Editing a nanobody against a Flavobacterium thioredoxin-like protein

The target, a thioredoxin-like protein from Flavobacterium or possibly one domain of it: MKNMTLVLLFVATMPGYSQTWKTNLKDAFKEASVSGKEVLLFFSVSETCETCDQLEEKVFKSPAFRDFASENYILVKQDFNSGKSDNMEENLLIVEKYNKDGFFPLVVVINKNTKVLGQIGVYKNESPSEYVAKLQSFSKT

The starting nanobody, numbered sequentially rather than by an antibody scheme: QVQLQESGGGLVQAGGSLRLSCAASGNIFSLRTAGWYRQAPGKEREFVAAIFGGGITQYADSVKGRFTISRDNAKNTVYLQMNSLKPEDTAVYYCASFATLYWGQGTQVTVSS

The predicted pose of the binder on its target:
Amino acid sequence: MKNMTLVLLFVATMPGYSQTWKTNLKDAFKEASVSGKEVLLFFSVSETCETCDQLEEKVFKSPAFRDFASENYILVKQDFNSGKSDNMEENLLIVEKYNKDGFFPLVVVINKNTKVLGQIGVYKNESPSEYVAKLQSFSKT
Amino acid sequence: QVQLQESGGGLVQAGGSLRLSCAASGNIFSLRTAGWYRQAPGKEREFVAAIFGGGITQYADSVKGRFTISRDNAKNTVYLQMNSLKPEDTAVYYCASFATLYWGQGTQVTVSS
Repeated sequence: MKNMTLVLLFVATMPGYSQTWKTNLKDAFKEASVSGKEVLLFFSVSETCETCDQLEEKVFKSPAFRDFASENYILVKQDFNSGKSDNMEENLLIVEKYNKDGFFPLVVVINKNTKVLGQIGVYKNESPSEYVAKLQSFSKT
Repeated sequence: QVQLQESGGGLVQAGGSLRLSCAASGNIFSLRTAGWYRQAPGKEREFVAAIFGGGITQYADSVKGRFTISRDNAKNTVYLQMNSLKPEDTAVYYCASFATLYWGQGTQVTVSS
């Protein structure tokens, strides 16, 4: 008679899709080139721009966005929070290239060849799924 | 070509004020990011202030609360109001246009103790 041994499996559940937001756009394009993912570039002024903070809390921290983004994007946040001035010259040049009107928030989707596929400006309190649907529409081309 | 002309520098006592101006040809400041940098002798150029096209401003921590960047679109001019000046603010101040990567020739600010 073969005995069935009850094995208590301790499944160490690791956080499955921890989101990492880069601050270096050049590194993001390098990773996008290797992975075939697109770059999502988020321009923010944390703690000054209320709608920037709301977009982050309501959408970017949601499971729906995290699941979608983990498969599709290298995430970059350019945060002009007061008191963070390292690489300010480079960051101002990035604003001139991808946010030349200088409004916040702005979300820009860029392919691995640095072509802008689309952008979303003002946050209109969309649900996470509504926001993801807007992002998905950029990648159909 | 775009040319940038800084003015308003000079010698001032500690605690005093100066207003720098940066006038540009063309309409680059009304829709674009502009800024001020400074360089003291023997030091690398450092960020002072910037103004975005939408009007949001940024400041280095060392000048926050004392300096104010502003723009007059009708005059195509960017300003730096410098209050409560300290000897450590002594530097050549440069205006920059980030649309064109042009820098001005600089204006000397000297703050005596």

The target site combines helical residues (M88, E89, L92, L93, V95, E96) with loop residues (F80, S82, G83 and K100 to F104). Initially, the binder's CDR1 and CDR3 meet the helical part, its CDR2 reaches the loops and target L92 and V95, and its framework touches target M88 and E89. All structures are computed, and each effect on binding reflects how a structure prediction model rates the interface, not a measurement. Every edit is to the binder.

1. Q: What does F52T/G53N/A99K do to the starting design? A: It ranks far lower and is dropped. Binder F52 lay against target F80, L92, V95 and F104, G53 grazed target D101 and G102, and A99 touched target E96. The variant cannot be placed reliably. Small, polar threonine may cover that hydrophobic patch poorly, but the edits cannot be separated.

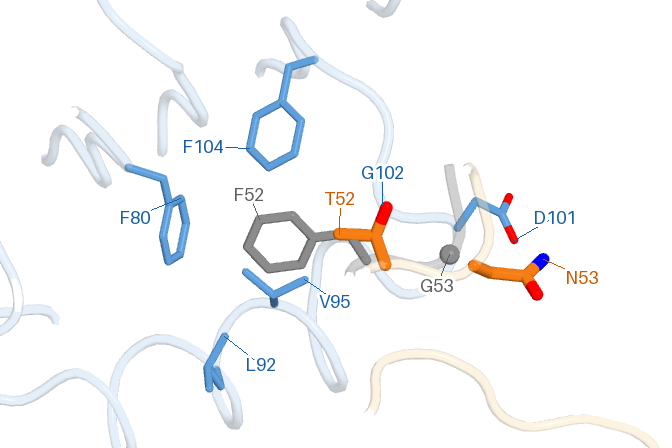
F52T/G53N laid onto the earlier pose near target F80, L92, V95 and F104, with old side chains gray, new ones orange and target residues blue. The close-ups each come from a single predicted structure, whose polar contacts are dashed; the description keeps to bonds found in a majority of the models.

2. Q: How does F52L/Q58L, in CDR2, compare with the start? A: It is a better predicted binder and becomes the running best. Binder L52 keeps target V95 and F104, trading F80 and L92 for G102. Binder L58 gives up glutamine's hydrogen bond to the target F80 backbone but stays against that residue. Elsewhere, binder W103 gains target E89, and G54 loses its backbone bond to target G102. Leucines plausibly fit this nonpolar surface better, though neither edit is isolated.

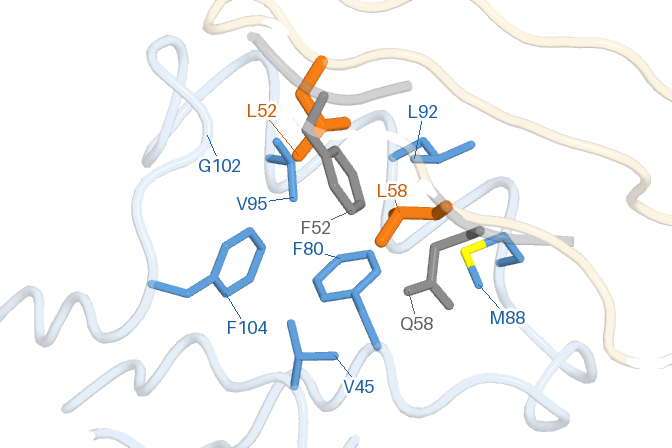
F52L/Q58L with target F80, V95, G102 and F104.

3. Q: What follows from R32H/L52H? A: The variant is far inferior by the score and is discarded. With no dependable pose, its contacts are unknown. Histidine is shorter than arginine and mostly neutral, so it probably cannot keep binder R32's salt bridge to target E96. It also puts a polar ring where leucine met target V95 and F104.

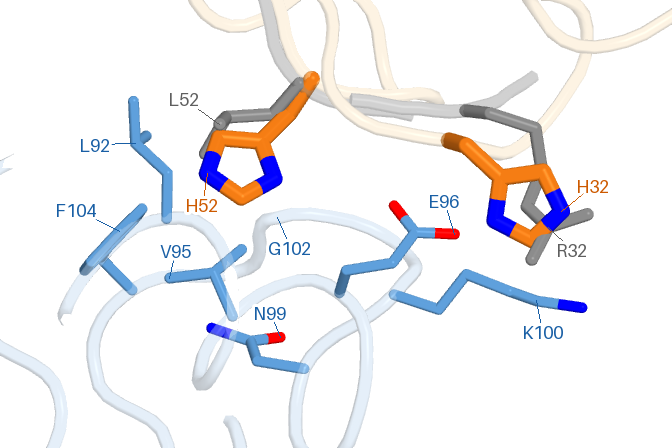
R32H/L52H laid onto the earlier pose near target V95, E96 and F104.

4. Q: How does L52I/G53N/L101G fare? A: It ranks about level, so the running best stays. Binder I52 keeps target V95 and F104 but not G102. Binder N53 hydrogen-bonds to the target K100 backbone and touches D101, while binder G54 loses its bond to D101. Removing the binder's L101 side chain gives up target L93. Gains and losses may cancel, and G53N alone seems unlikely to explain step 1.

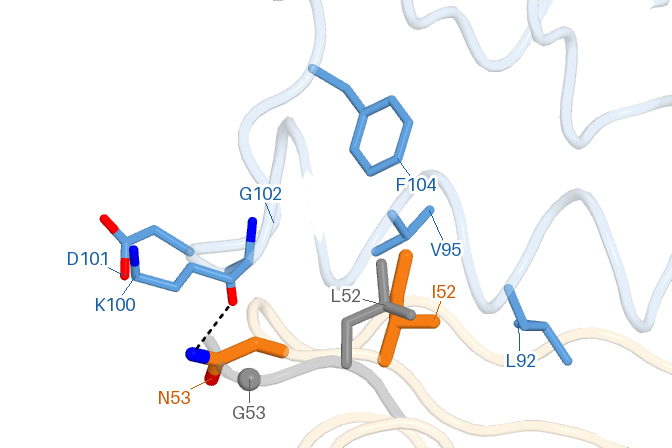
L52I/G53N with target V95, K100, D101 and F104.

5. Q: What is the effect of L31F/R32D/I56V? A: The prediction is essentially unchanged, and the edits are not kept. Binder D32 sits near the like charge of target E96 but forms a salt bridge with target K100. With an acid and a base side by side, the target apparently offers either charge a partner. Binder position 31 still only brushes target K100, V56 retains target F104, and A99 picks up target E96.

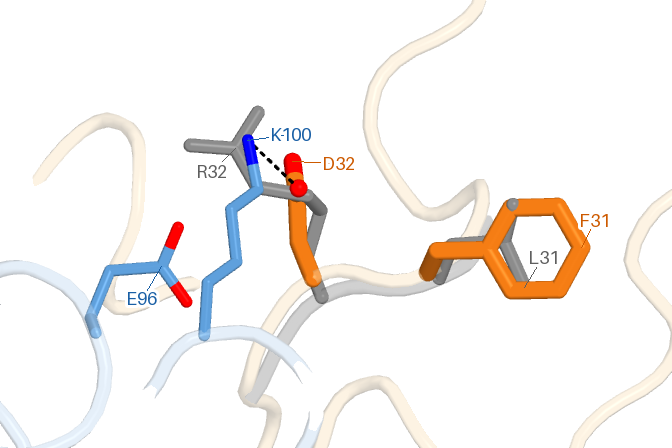
L31F/R32D with target E96 and K100.

6. Q: Where does L52I/G54L/F98H rank? A: Lower than the running best, which stands. Binder I52 makes the same contacts as in step 4, and L54 keeps the backbone bond to target D101 without adding anything. Binder H98 holds target L92 and L93 but loses E89, and binder Y37's hydrogen bond to the E89 backbone also goes. A polar ring beside two leucines is a plausible cause, although G54L may contribute.

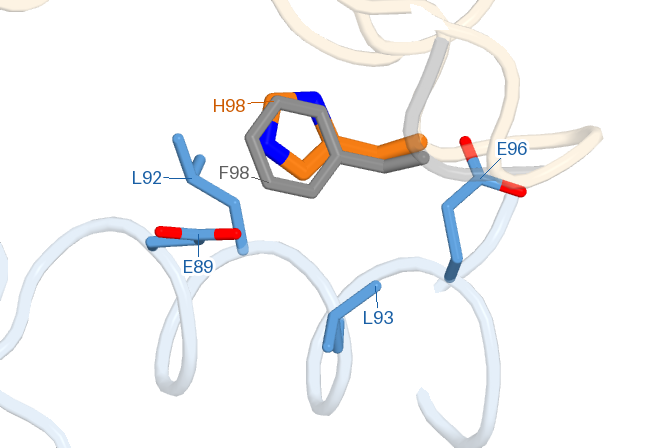
F98H with target E89, L92, L93 and E96.

7. Q: What does I28S/G54S do? A: It comes out ahead in the prediction and is carried forward. Binder S54 keeps the backbone bond to target D101, adds a hydrogen bond to the target G102 backbone and touches target F103. Binder R32 gains target K100, while L52 loses target V95. Binder position 28 has no lasting contact either way, so the likelier explanation is that a small hydroxyl side chain at 54 suits the loop's exposed backbone.

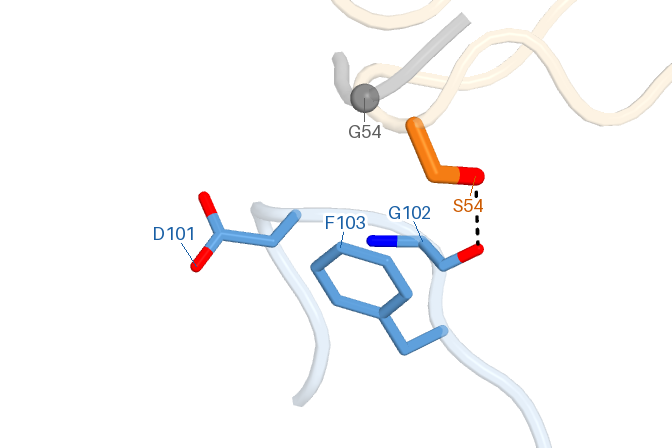
G54S with target D101, G102 and F103.

8. Q: How does R32S/G53E compare? A: It is a far poorer predicted binder and is set aside. No trustworthy pose emerges. Serine removes the charge with which binder R32 paired with target E96, and unlike aspartate it cannot form a salt bridge with target K100 instead. Glutamate at binder 53 may also be repelled by nearby target D101.

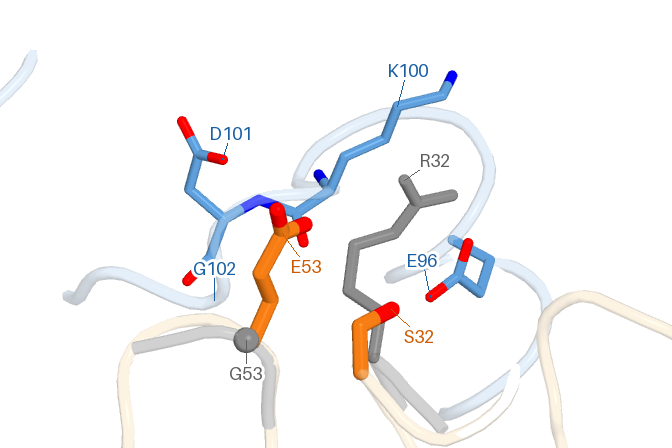
R32S/G53E laid onto the earlier pose near target E96, K100 and D101.

9. Q: What comes of R32Y/F98W? A: The pair falls far behind in the prediction, leaving the running best in place. Binder Y32 touches target K100 but has no salt bridge. Binder W98 keeps target L92 and L93, reaches E96 and hydrogen-bonds to the E89 backbone, while binder A50 loses target L92. The new contacts do not compensate, perhaps because the charge pair is gone or the larger ring shifts the fit.

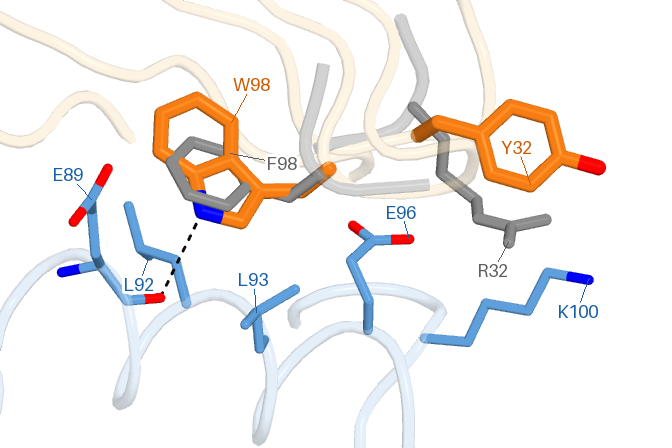
R32Y/F98W with target E89, L92, L93, E96 and K100.

10. Q: What about F29D/A34S/A99V? A: This variant is superior by the score and becomes the running best. Binder positions 29 and 34 have no persistent target contact before or after, and V99 rests against target E96 as alanine did. Binder F47 gains target S82, and R32 loses its close contact with target K100. These contacts do not explain the gain, which might come from CDR shape or a snugger valine.

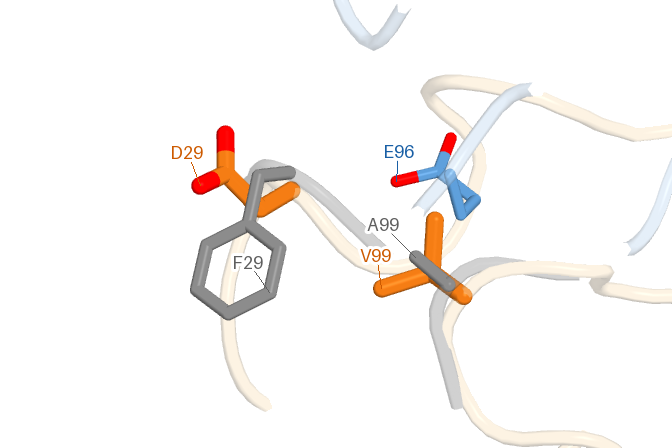
F29D/A99V with target E96.

11. Q: How does T33F/L52Y/F98V perform? A: It ranks far lower and is not kept. Binder T33 touched target L92 and hydrogen-bonded to E96, L52 met target G102 and F104, and F98 covered target E89, L92 and L93. The variant finds no convincing placement. Phenylalanine at 33 lacks the hydroxyl, tyrosine may crowd the loop, and valine offers the helix less surface, so any could matter.

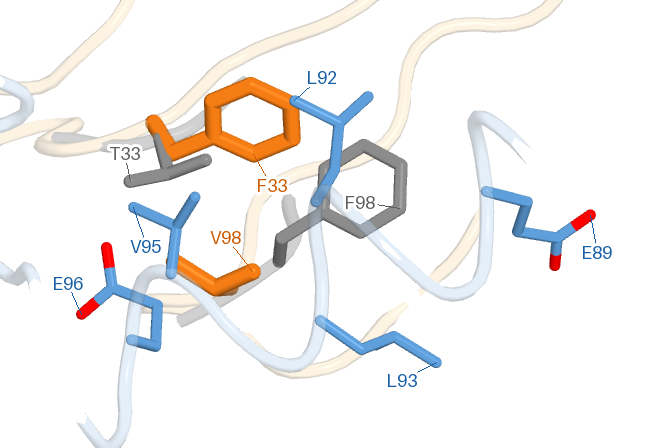
T33F/F98V laid onto the earlier pose near target E89, L92, L93 and E96.

12. Q: What happens with A50L/L58Q? A: The design is far inferior by the score, so both edits are dropped. Its pose is uncertain. Binder A50 sat against target L92, and L58 against target F80. Since the starting design had a modelled interface with Q58, crowding by leucine at 50 is the stronger suspect, though restoring glutamine may cost something too.

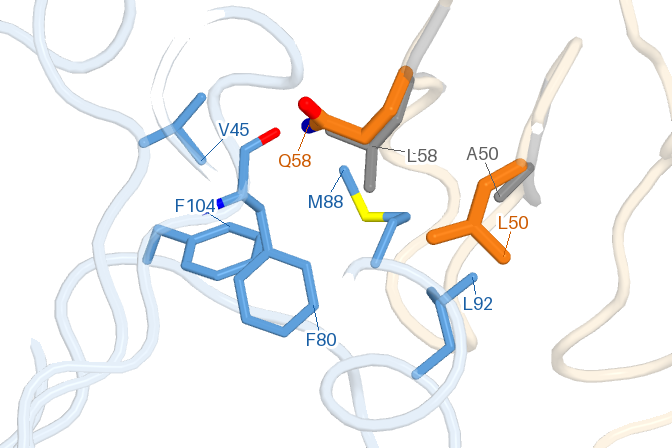
A50L/L58Q laid onto the earlier pose near target F80, M88 and L92.

13. Q: Where does T33I/Y59L/F98L land? A: Far behind in the prediction, and the running best is unchanged. There is no secure pose to read. Isoleucine keeps threonine's branching at binder 33 but cannot hydrogen-bond to target E96, and L98 removes the ring beside target L92 and L93. Binder Y59 bonded to target S82 through backbone, which leucine could in principle still do.

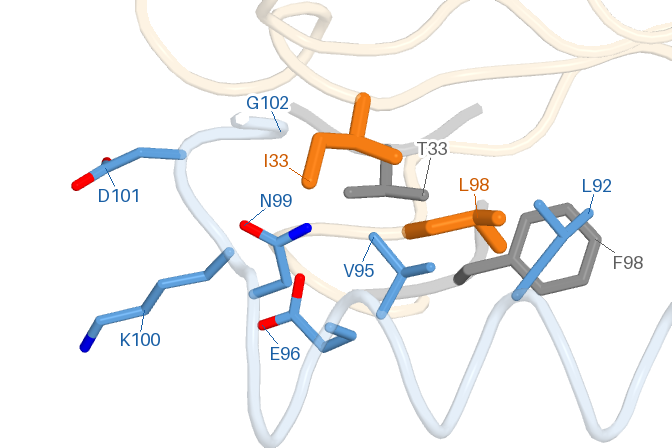
T33I/F98L with target L92, V95 and E96.

14. Q: What is the result of T33H/V99H? A: A far poorer predicted binder, which is not carried forward. Binder H33 trades target L92 for V95 and hydrogen-bonds to the target K100 backbone, while binder H99 now bonds to target E96. Elsewhere, binder F47 moves from target S82 to S85, Y59 loses its bond to S82, and F98 loses target L93. The larger rings appear to displace the binder despite their new hydrogen bonds.

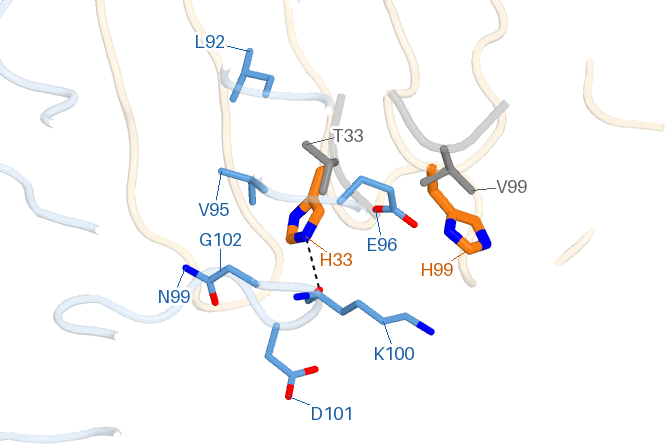
T33H/V99H with target L92, V95, E96 and K100.

15. Q: How does R32S/I56T rank? A: Far lower, so the running best holds. The model cannot settle on a placement. As in step 8, serine removes the charge facing target E96. Threonine also puts a hydroxyl where binder I56 met target F104, whereas similarly sized, nonpolar valine kept that contact in step 5.

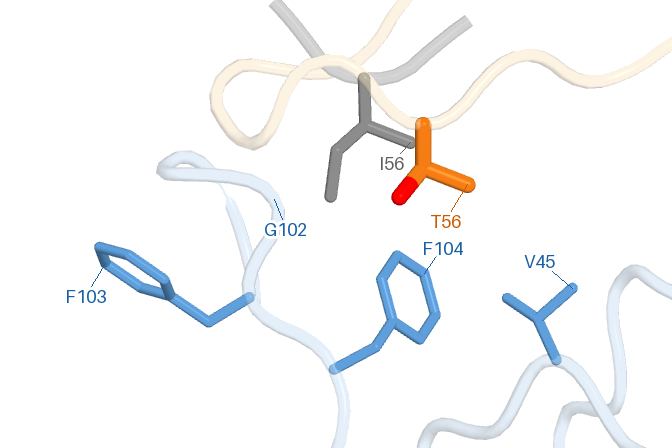
I56T with target G102, F103 and F104.

16. Q: What does L52N/L58Y do? A: It comes out far behind in the prediction and is discarded, with no reliable pose. Asparagine is close to leucine in size but presents a polar amide to target F104. Tyrosine at binder 58 may need more room than there is beside target F80.

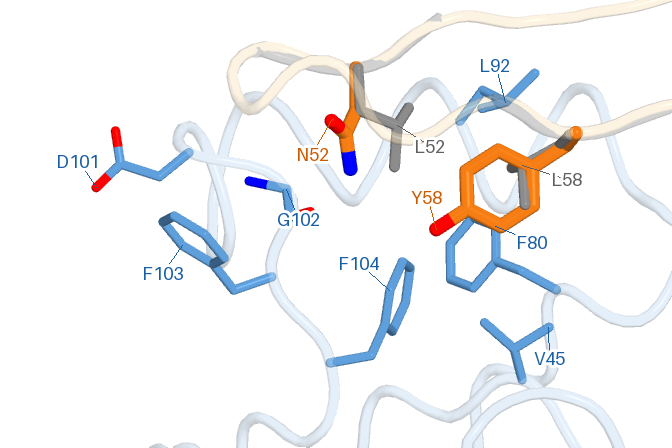
L52N/L58Y laid onto the earlier pose near target F80, G102 and F104.

17. Q: How does L52W/L58W compare? A: It is far inferior by the score and is not adopted. The pose is again doubtful. Both binder positions stay hydrophobic, so bulk is the likelier problem: tryptophans may not fit where the leucines met target F80, G102 and F104.

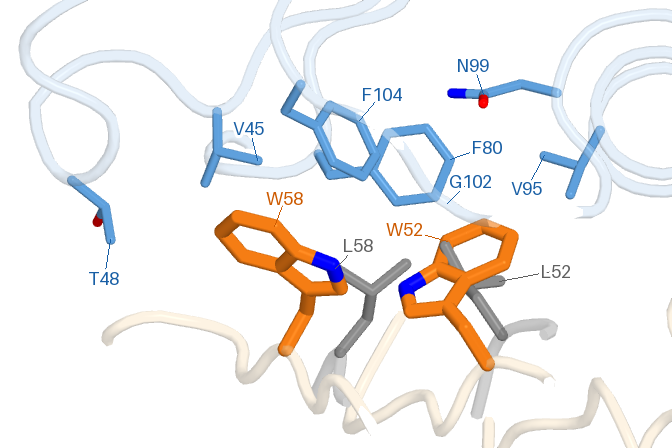
L52W/L58W with target F80, V95, G102 and F104.

The overall best is the design from step 10. It carries I28S/F29D/A34S/F52L/G54S/Q58L/A99V, has a confidently modelled interface and ranks far higher than the start.

Its sequence: QVQLQESGGGLVQAGGSLRLSCAASGNSDSLRTSGWYRQAPGKEREFVAAILGSGITLYADSVKGRFTISRDNAKNTVYLQMNSLKPEDTAVYYCASFVTLYWGQGTQVTVSS

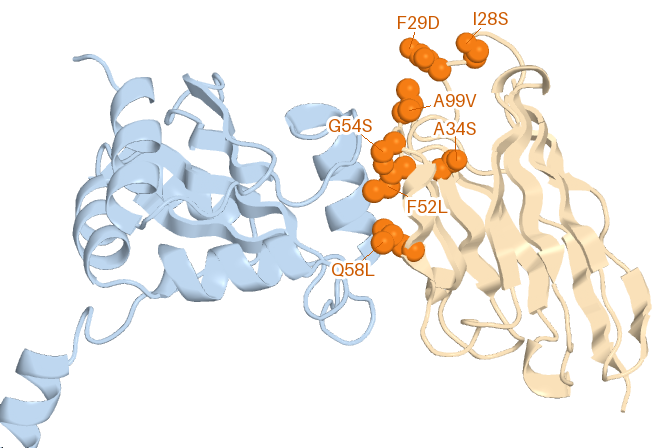
The whole final complex, target pale blue and binder pale orange, with side chains that differ from the start as orange spheres.

Because edits always came in groups, what this target wants at any one position is an inference. Against target F80 and F104, the predictions favor medium aliphatic side chains: leucine at binder 52 and 58, and isoleucine or valine at 56. Along the target's D101 to F103 loop, they favor serine at binder 54 for its backbone hydrogen bonding.

Over target L92, L93 and E96, the predictions favor phenylalanine at binder 98, alanine at 50, a compact valine at 99, and threonine at 33 to hydrogen-bond with E96. Binder 32 appears to need a charge, either arginine for target E96 or possibly aspartate for target K100. The unedited framework also contributes, with binder Y37, R45 and W103 meeting target E89, and F47 meeting target S82 and M88.

The predictions argue against uncharged residues at binder 32, polar residues or tryptophan at 52, large rings at 58, added bulk at 33 or 50, and replacing F98. They also caution against pursuing extra hydrogen bonds at the expense of the existing fit.